Client: The target is a DUF6265 domain-containing protein from Hyphomonas sp.: MARLAAGLAALAAACSTTPEAAPAHPLGWLSGCWESEAGDYREIWSAPDHGYLFGYALALKEGAPVFFEQMRIDSGEMFVLSAYPAGKGPFPFPEYSVTGTSVVFANPDHDYPQMIAYAREGDRMSAAISLADGSKEQNFALRRCAG

The starting antibody Fv is: VH: QVQLQQSGAELVKPGASVKLSCKASGYFSTFTLFYWVKQRPGQGLEWIGEIFPVFGTTNFNEKFKSKATLTVDKSSSTAYMQLSSLTSEDSAVYYCTRIFASDYWGQGTLVTVSA VL: DIQMTQSPASLSVSVGETVTITCRASENIYNRLAWYQQKQGKSPQLLVYAASRLADGVPSRFSGSGSGTQYSLKINSLQSEDFGSYYCQHLYGDSSTFGGGTKLEIK

The two are predicted to dock like this:
Amino acid sequence: MARLAAGLAALAAACSTTPEAAPAHPLGWLSGCWESEAGDYREIWSAPDHGYLFGYALALKEGAPVFFEQMRIDSGEMFVLSAYPAGKGPFPFPEYSVTGTSVVFANPDHDYPQMIAYAREGDRMSAAISLADGSKEQNFALRRCAG
Amino acid sequence: QVQLQQSGAELVKPGASVKLSCKASGYFSTFTLFYWVKQRPGQGLEWIGEIFPVFGTTNFNEKFKSKATLTVDKSSSTAYMQLSSLTSEDSAVYYCTRIFASDYWGQGTLVTVSA
Amino acid sequence: DIQMTQSPASLSVSVGETVTITCRASENIYNRLAWYQQKQGKSPQLLVYAASRLADGVPSRFSGSGSGTQYSLKINSLQSEDFGSYYCQHLYGDSSTFGGGTKLEIK
């Protein structure tokens, strides 16, 4: 019984050839463990599961945690990122745009951030937060976690 | 409010190349997609392609993949589209735009390809 | 690429009538659909995004609806300033496609 998930993944990988249509969740590229070059920031996203992605972020200073955040993406008519900084929230950020390798979530009524964005290229992920007009942008260059 | 200012009209010969510009007023987010749209006289709109400034990555309508090259200069908040090997079929108005909820369309640039 | 089939191609109507323009996508676009109005000689202007959300400053007589592969733009009680061309656009995945357009003319 527990082997159905492994078998389905193996069959998808074995049967998947180019030019396969996009059968996967549009944000499936977000999943995985992502860390900054310095190793002081990590962000983890689950694989899509029944239309949800669950995530968390951890910031370190001198090896000790100084900030954490939990997140969930819901896959209704449009995606909504719910942020729980330090366990507080939710602070919802509805989808503003999505491509095959990027997503922007926006809430213009929030103080800061008003936009949360992700973009992927290969084993690199870029994340950003900003105001709705894109000002006060802070960027986070991330890579796959080591090990 | 962001506004997009496009470069002026171009009159060019077949076989030449042209580089069109689209300057955003104010600041320039690395996560704001810019894309370009073609409209021939009396015709509909055609999506050409898009550029994502954070990586400089692009996606194209297959029809334009060998025709158009997209770049961005973050320091000047300017997106560029180069059109190569021009033919009369490339005579059109070209718009740049951004994918956000407000009116972020440029005014259009007329390109006329004439022998 | 996902194809967008827009109908009708043209429509002659009178002020005060109700108009419906439709777009069909060749595959599910998950409500990532925009509607634009274009007046002759002008840039397109966004009317609706995310299939049903009205852009800022757009009159409430405009409404968008639909899901999956079928989408509509409705204009209630047409005004003289509403004549022009209308386009749908999908914004799903790594590409985008406009519908062929609908020219809305005064009868």

Where is the site?

Consultant: It spans strands around Tyr96 and Ala117 and loops including Glu77 and Glu137, though the starting Fv has no reliable placement. Every structure and binding effect here is a computed estimate, not a measurement. Binder residues carry VH or VL, numbered sequentially along each chain; all others are the target's.

Client: With no dependable starting contacts, do VH p.Phe31His and p.Ala101Gly make a better or worse binder?

Consultant: A better one, by prediction, and it becomes the incumbent. VH His31 rests against Ala117, Ser126 and Ala128 and hydrogen-bonds to Ser126, while VH Gly101 grazes Tyr96. A polar ring plausibly suits these small side chains.

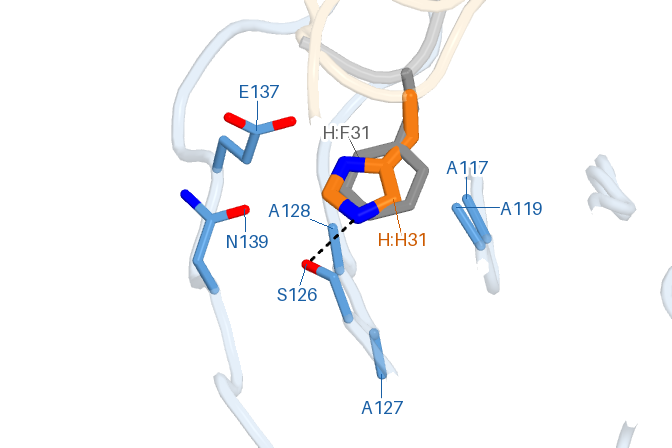
VH p.Phe31His near Ala117, Ser126 and Ala128, with the old side chain gray, the new orange and target residues blue. Each close-up shows one of several predicted models, with close polar atoms joined by dashes; the text follows the consensus of the predictions, so the two can differ.

Client: VH Phe55 covers Ala119, Arg120, Glu121, Arg124 and Ser126; VH Phe100 lies against Tyr96, with a backbone hydrogen bond. After VH p.Phe55Gln and p.Phe100Trp, does the Fv attach better?

Consultant: No, far less well in the model, with no reliable placement. Losing one ring's flat surface or enlarging the other could be responsible.

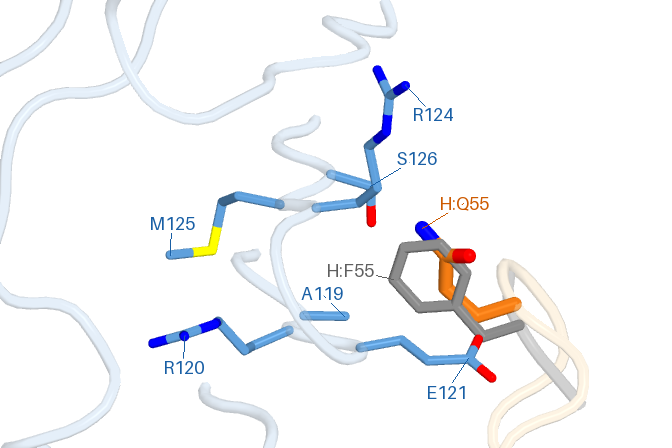
VH p.Phe55Gln beside Ala119, Arg120, Glu121 and Arg124.

Client: VH Thr32 brushes Met115, and VL Gly93 brushes Val98 and Thr99. Does the mutant with VH p.Thr32Leu and VL p.Gly93Ala bind more tightly than the incumbent?

Consultant: No, about as tightly, as computed, so the incumbent stays. The leucine meets Val104 and Met115, and the alanine adds a faint touch on Gly100. VL Arg32 gains Phe79 while VH Phe52 loses Thr99, so the changes may cancel.

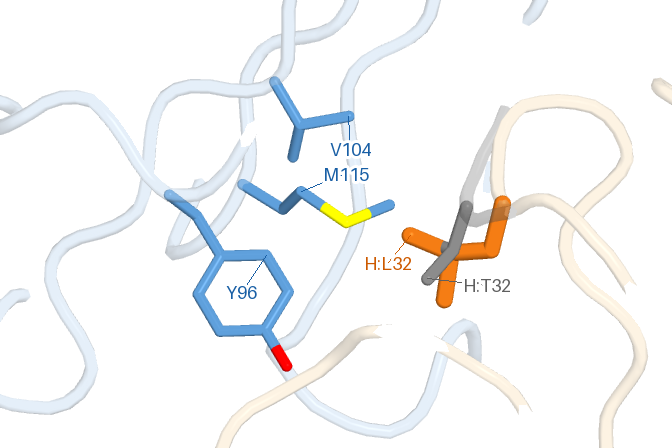
VH p.Thr32Leu with Tyr96, Val104 and Met115.

Client: VH Tyr27 leans on Ser135. VL Arg32 touches Met78, hydrogen-bonds to the Glu77 backbone and salt-bridges Glu95. Are VH p.Tyr27Ser and VL p.Arg32Lys an improvement?

Consultant: No, a predicted regression, and the pose becomes uncertain. Lysine keeps the charge but may not bridge both partners as arginine does; the lost tyrosine ring could matter equally.

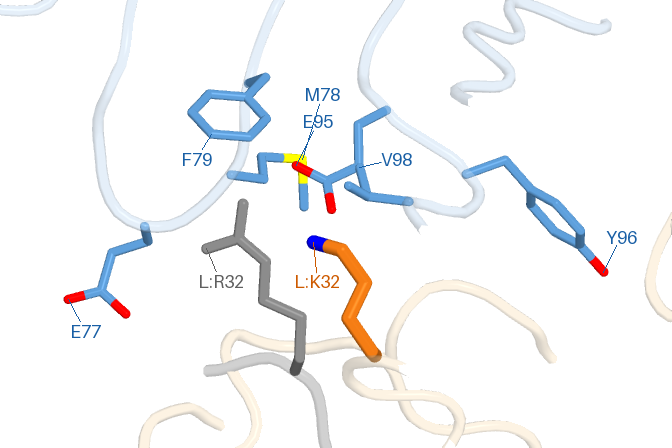
VL p.Arg32Lys among Glu77, Met78 and Glu95.

Client: VH Tyr27 and VH Phe55 have those same contacts, and VH Arg98 has no steady one. What do VH p.Tyr27Ile, p.Phe55Tyr and p.Arg98Tyr do to the interaction?

Consultant: They are predicted to loosen it greatly, leaving no trustworthy pose. Two contacting rings change, and the arginine may support its own loop, so no single cause stands out.

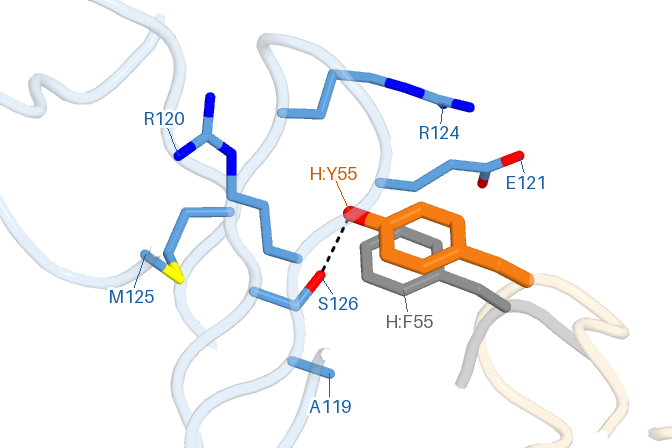
VH p.Phe55Tyr beside Ala119, Arg124 and Ser126.

Client: VH His31 sits on Ala117 and Ala128 and bonds to Ser126. Does reverting it, VH p.His31Phe, give a better or worse binder?

Consultant: A worse one, computationally, without a settled pose. This isolates the histidine's contribution, probably the hydrogen bond that phenylalanine cannot make.

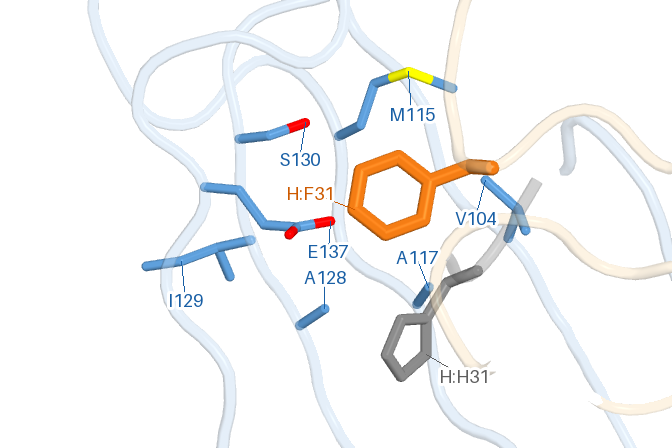
VH p.His31Phe near Met115, Ala117 and Ala128.

Client: VH Ser29 hydrogen-bonds to Glu137. Does the Fv attach better after VH p.Ser29Asp?

Consultant: No, it is expected to attach far less well, and no pose is dependable. Aspartate likely replaces a hydrogen-bond donor with a charge that repels Glu137.

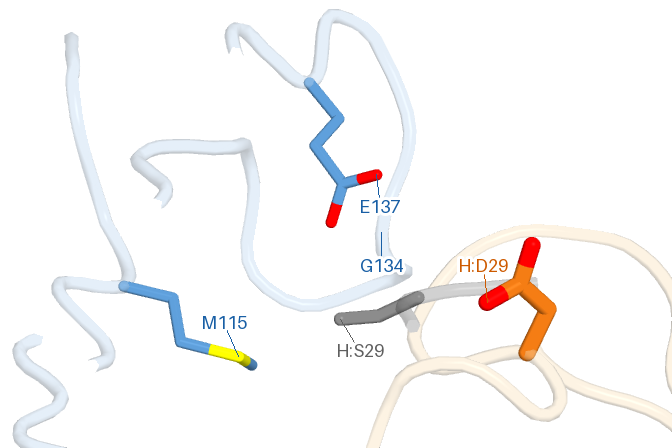
VH p.Ser29Asp, overlaid on the earlier pose, near Gly134 and Glu137.

Client: VH Ser102 has no steady contact, VL Asn31 touches and hydrogen-bonds to Glu77, and VL Gly93 skims Val98 and Thr99. Do VH p.Ser102Gly, VL p.Asn31Lys and VL p.Gly93Tyr give tighter binding?

Consultant: Yes, much tighter by prediction, and this mutant is the new incumbent. The lysine salt-bridges Glu77 and meets Met78, the tyrosine reaches Pro26, and the glycine grazes Tyr96. VH Phe52 trades Thr99 for Ala119. Charge pairing and added ring surface may both help, but their shares are unknown.

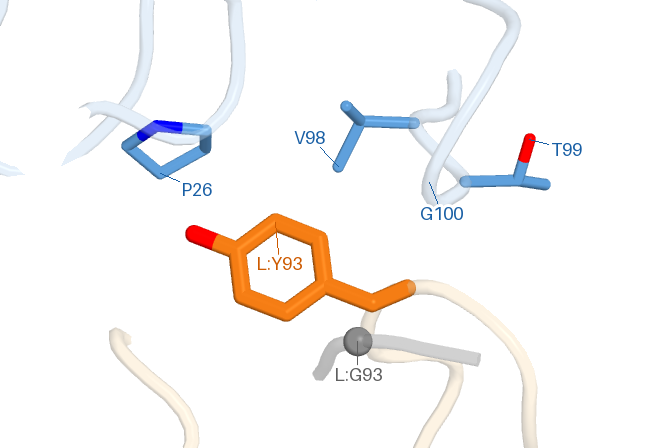
VL p.Gly93Tyr with Pro26, Val98 and Thr99.

Client: VH Thr30 lightly touches Glu137 and Asn139. Is VH p.Thr30Ala an improvement?

Consultant: No, a modelled regression. Alanine keeps only the faint Glu137 contact. A polar side chain may suit this spot better, though such slight contacts explain little.

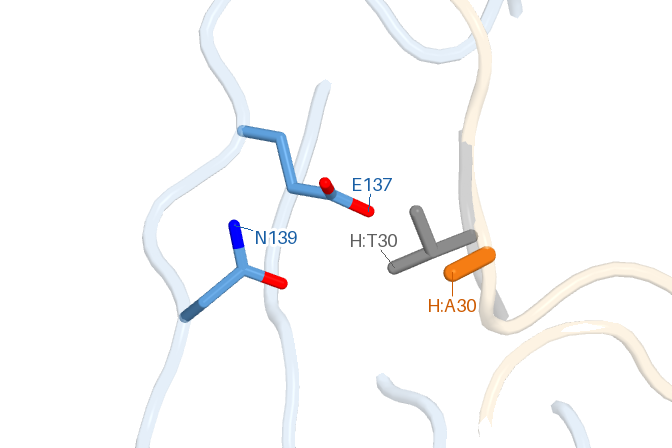
VH p.Thr30Ala near Glu137 and Asn139.

Client: VH Phe52 presses against Ser102 and Ala119. What does VH p.Phe52Leu do to the interaction?

Consultant: It tightens it, in the prediction, and joins the incumbent. Leucine only brushes those residues, so contacts don't explain the gain; perhaps the smaller side chain lets its neighbors settle.

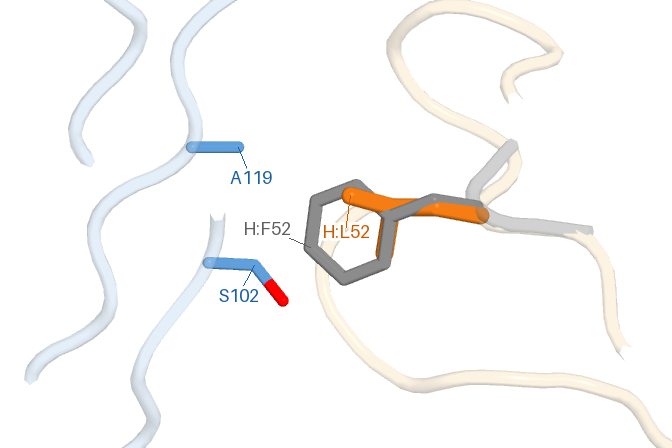
VH p.Phe52Leu beside Ser102 and Ala119.

Client: VH Gly101 now grazes Ala132, VL Arg32 holds Glu77, Met78 and Glu95, and VL Asp94 hydrogen-bonds to the Gly100 backbone. Do VH p.Gly101Glu, VL p.Arg32Val and VL p.Asp94Thr make a better or worse binder?

Consultant: A far worse one, as modelled, with no credible placement. Valine cannot form the salt bridge, and glutamate may crowd its loop, but the effects cannot be separated.

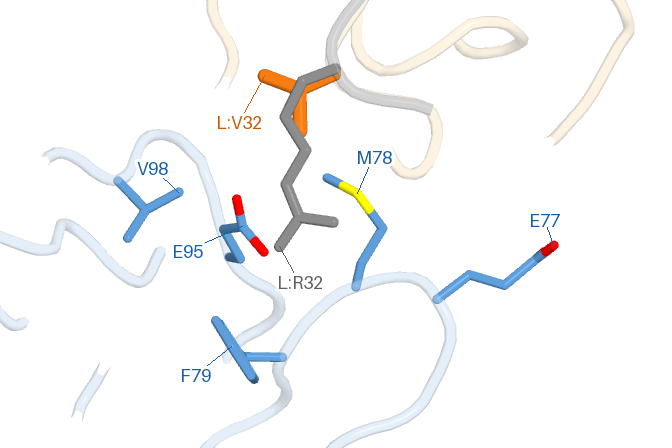
VL p.Arg32Val, overlaid on the earlier pose, with Glu77, Met78 and Glu95.

Client: VH Phe100 nestles against Tyr96, Val104 and Met115, and VL Lys31 salt-bridges Glu77. After VH p.Phe100Tyr and VL p.Lys31Arg, does the Fv attach better?

Consultant: No, predicted attachment is far weaker, and the pose shifts. Arginine keeps the salt bridge, but tyrosine retains only Tyr96. Despite some new contacts, VH Ser29 and VH His31 lose their hydrogen bonds to Glu137 and Ser126. I suspect the hydroxyl suits the greasy patch poorly, though it is not tested alone.

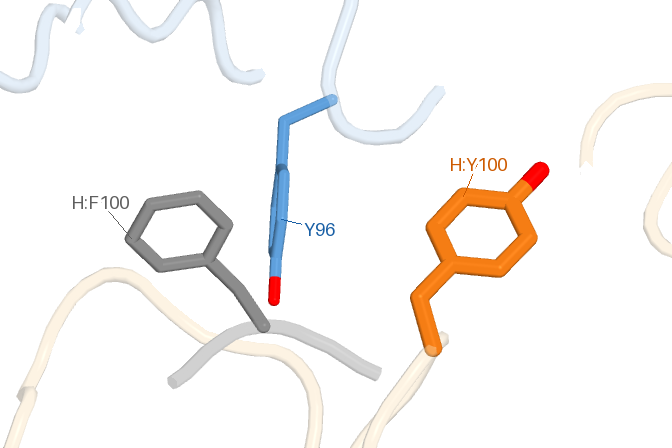
VH p.Phe100Tyr beside Tyr96, with the earlier binder overlaid on the new pose.

Client: VH Thr30 skims Glu137 and Asn139; VL Tyr30 skims Glu77 and Met78. Does the mutant with VH p.Thr30Glu and VL p.Tyr30Lys bind more tightly?

Consultant: Yes, more tightly by computation, and it becomes the incumbent. The lysine lies against Glu77, plausibly adding electrostatic attraction, while the glutamate only grazes Glu137 and has no evident role. VL Lys31 and VL Ala50 gain Met78, and VH Leu33 gains Thr99.

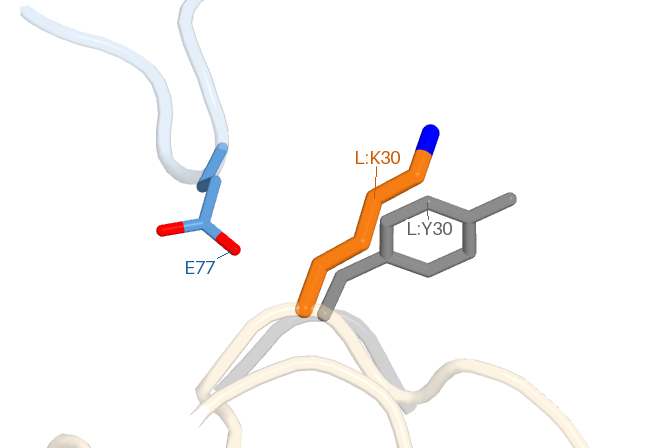
VL p.Tyr30Lys beside Glu77.

Client: VH Leu33 meets Thr99, VH Phe100 meets Val104 and Met115, and VL Asp94 bonds to the Gly100 backbone. Are VH p.Leu33Tyr, VH p.Phe100Arg and VL p.Asp94Met an improvement?

Consultant: No, a predicted regression. The tyrosine adds Ser102, and the arginine moves to Ser97 and Thr99, bonding to the Val98 backbone. The methionine touches Gly100 without bonding, and VH His31 loses its bond to the Ser126 backbone. New hydrogen bonds to Tyr96 and Thr99 apparently cannot offset those losses and the vacated hydrophobic patch.

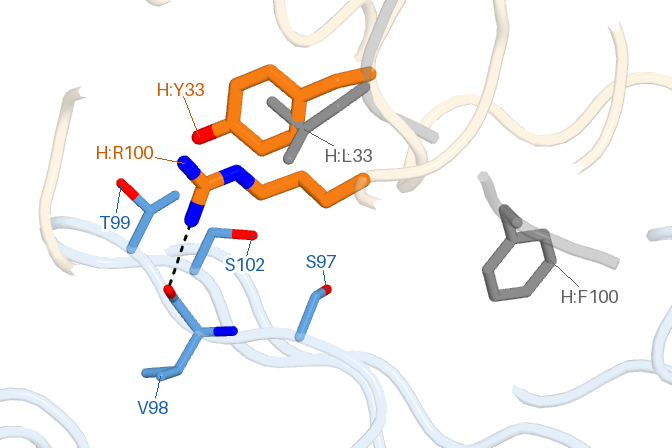
VH p.Phe100Arg and p.Leu33Tyr near Ser97, Val98, Thr99 and Ser102, with the earlier binder overlaid on the new pose.

Client: VH His31 touches Ala117 and Ala128 and bonds to Ser126's side chain and backbone. VH Pro53 has no steady contact, and VL Tyr93 rests on Pro26 and Thr99. What do VH p.His31Val, VH p.Pro53Val and VL p.Tyr93Phe do?

Consultant: They loosen the modelled interaction. VH Val31 touches Ala117, Ala119 and Ser126 without hydrogen bonds, and VH Val53 finds no steady partner. VL Phe93 keeps Pro26 and gains a backbone bond to Val98. Losing histidine's bonds is the likeliest cause, consistent with the earlier reversion.

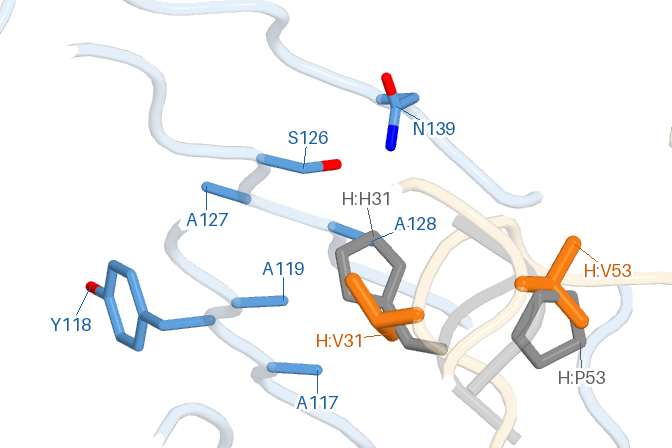
VH p.His31Val and p.Pro53Val near Ala117, Ala119, Ser126 and Ala128.

Client: Which design is best overall?

Consultant: The incumbent, with VH Glu30, His31, Leu52, Gly101 and Gly102, and VL Lys30, Lys31 and Tyr93. It has a confident interface and is predicted to bind far better than the start: VH: QVQLQQSGAELVKPGASVKLSCKASGYFSEHTLFYWVKQRPGQGLEWIGEILPVFGTTNFNEKFKSKATLTVDKSSSTAYMQLSSLTSEDSAVYYCTRIFGGDYWGQGTLVTVSA VL: DIQMTQSPASLSVSVGETVTITCRASENIKKRLAWYQQKQGKSPQLLVYAASRLADGVPSRFSGSGSGTQYSLKINSLQSEDFGSYYCQHLYYDSSTFGGGTKLEIK

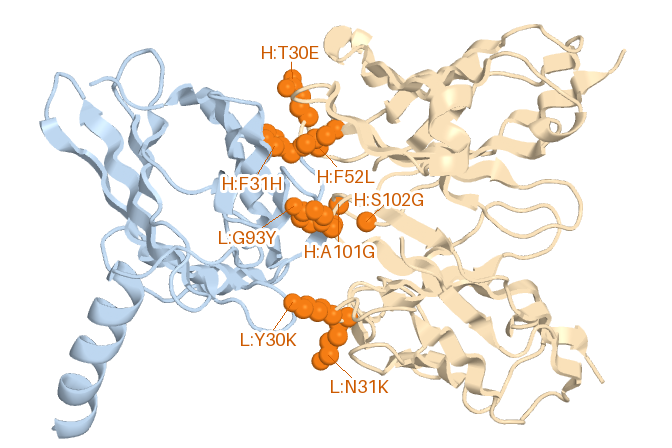
The final complex, target pale blue and binder pale orange, with side chains that differ from the start as orange spheres.

Client: What does this target want from a binder?

Consultant: The predictions favor hydrogen-bonding side chains along the VH loop, His31 for Ser126 and Ser29 for Glu137, with leucine over phenylalanine at VH position 52. Mostly from combined mutations, they also favor positive VL Lys30, Lys31 and Arg32 facing Glu77 and Glu95, and VL Asp94 at the Gly100 backbone. Rings supply surface: VH Phe100 on Val104 and Met115, VH Phe55 around Ala119 and Arg124, VH Tyr27 by Ser135, and VL Tyr93 on Pro26.

They disfavor aspartate at VH position 29, alanine at VH 30 and nonpolar residues at VH 31. Even conservative replacements of VH Phe55, VH Phe100 or VL Arg32 warrant caution, since every mutant containing one is predicted to bind less well.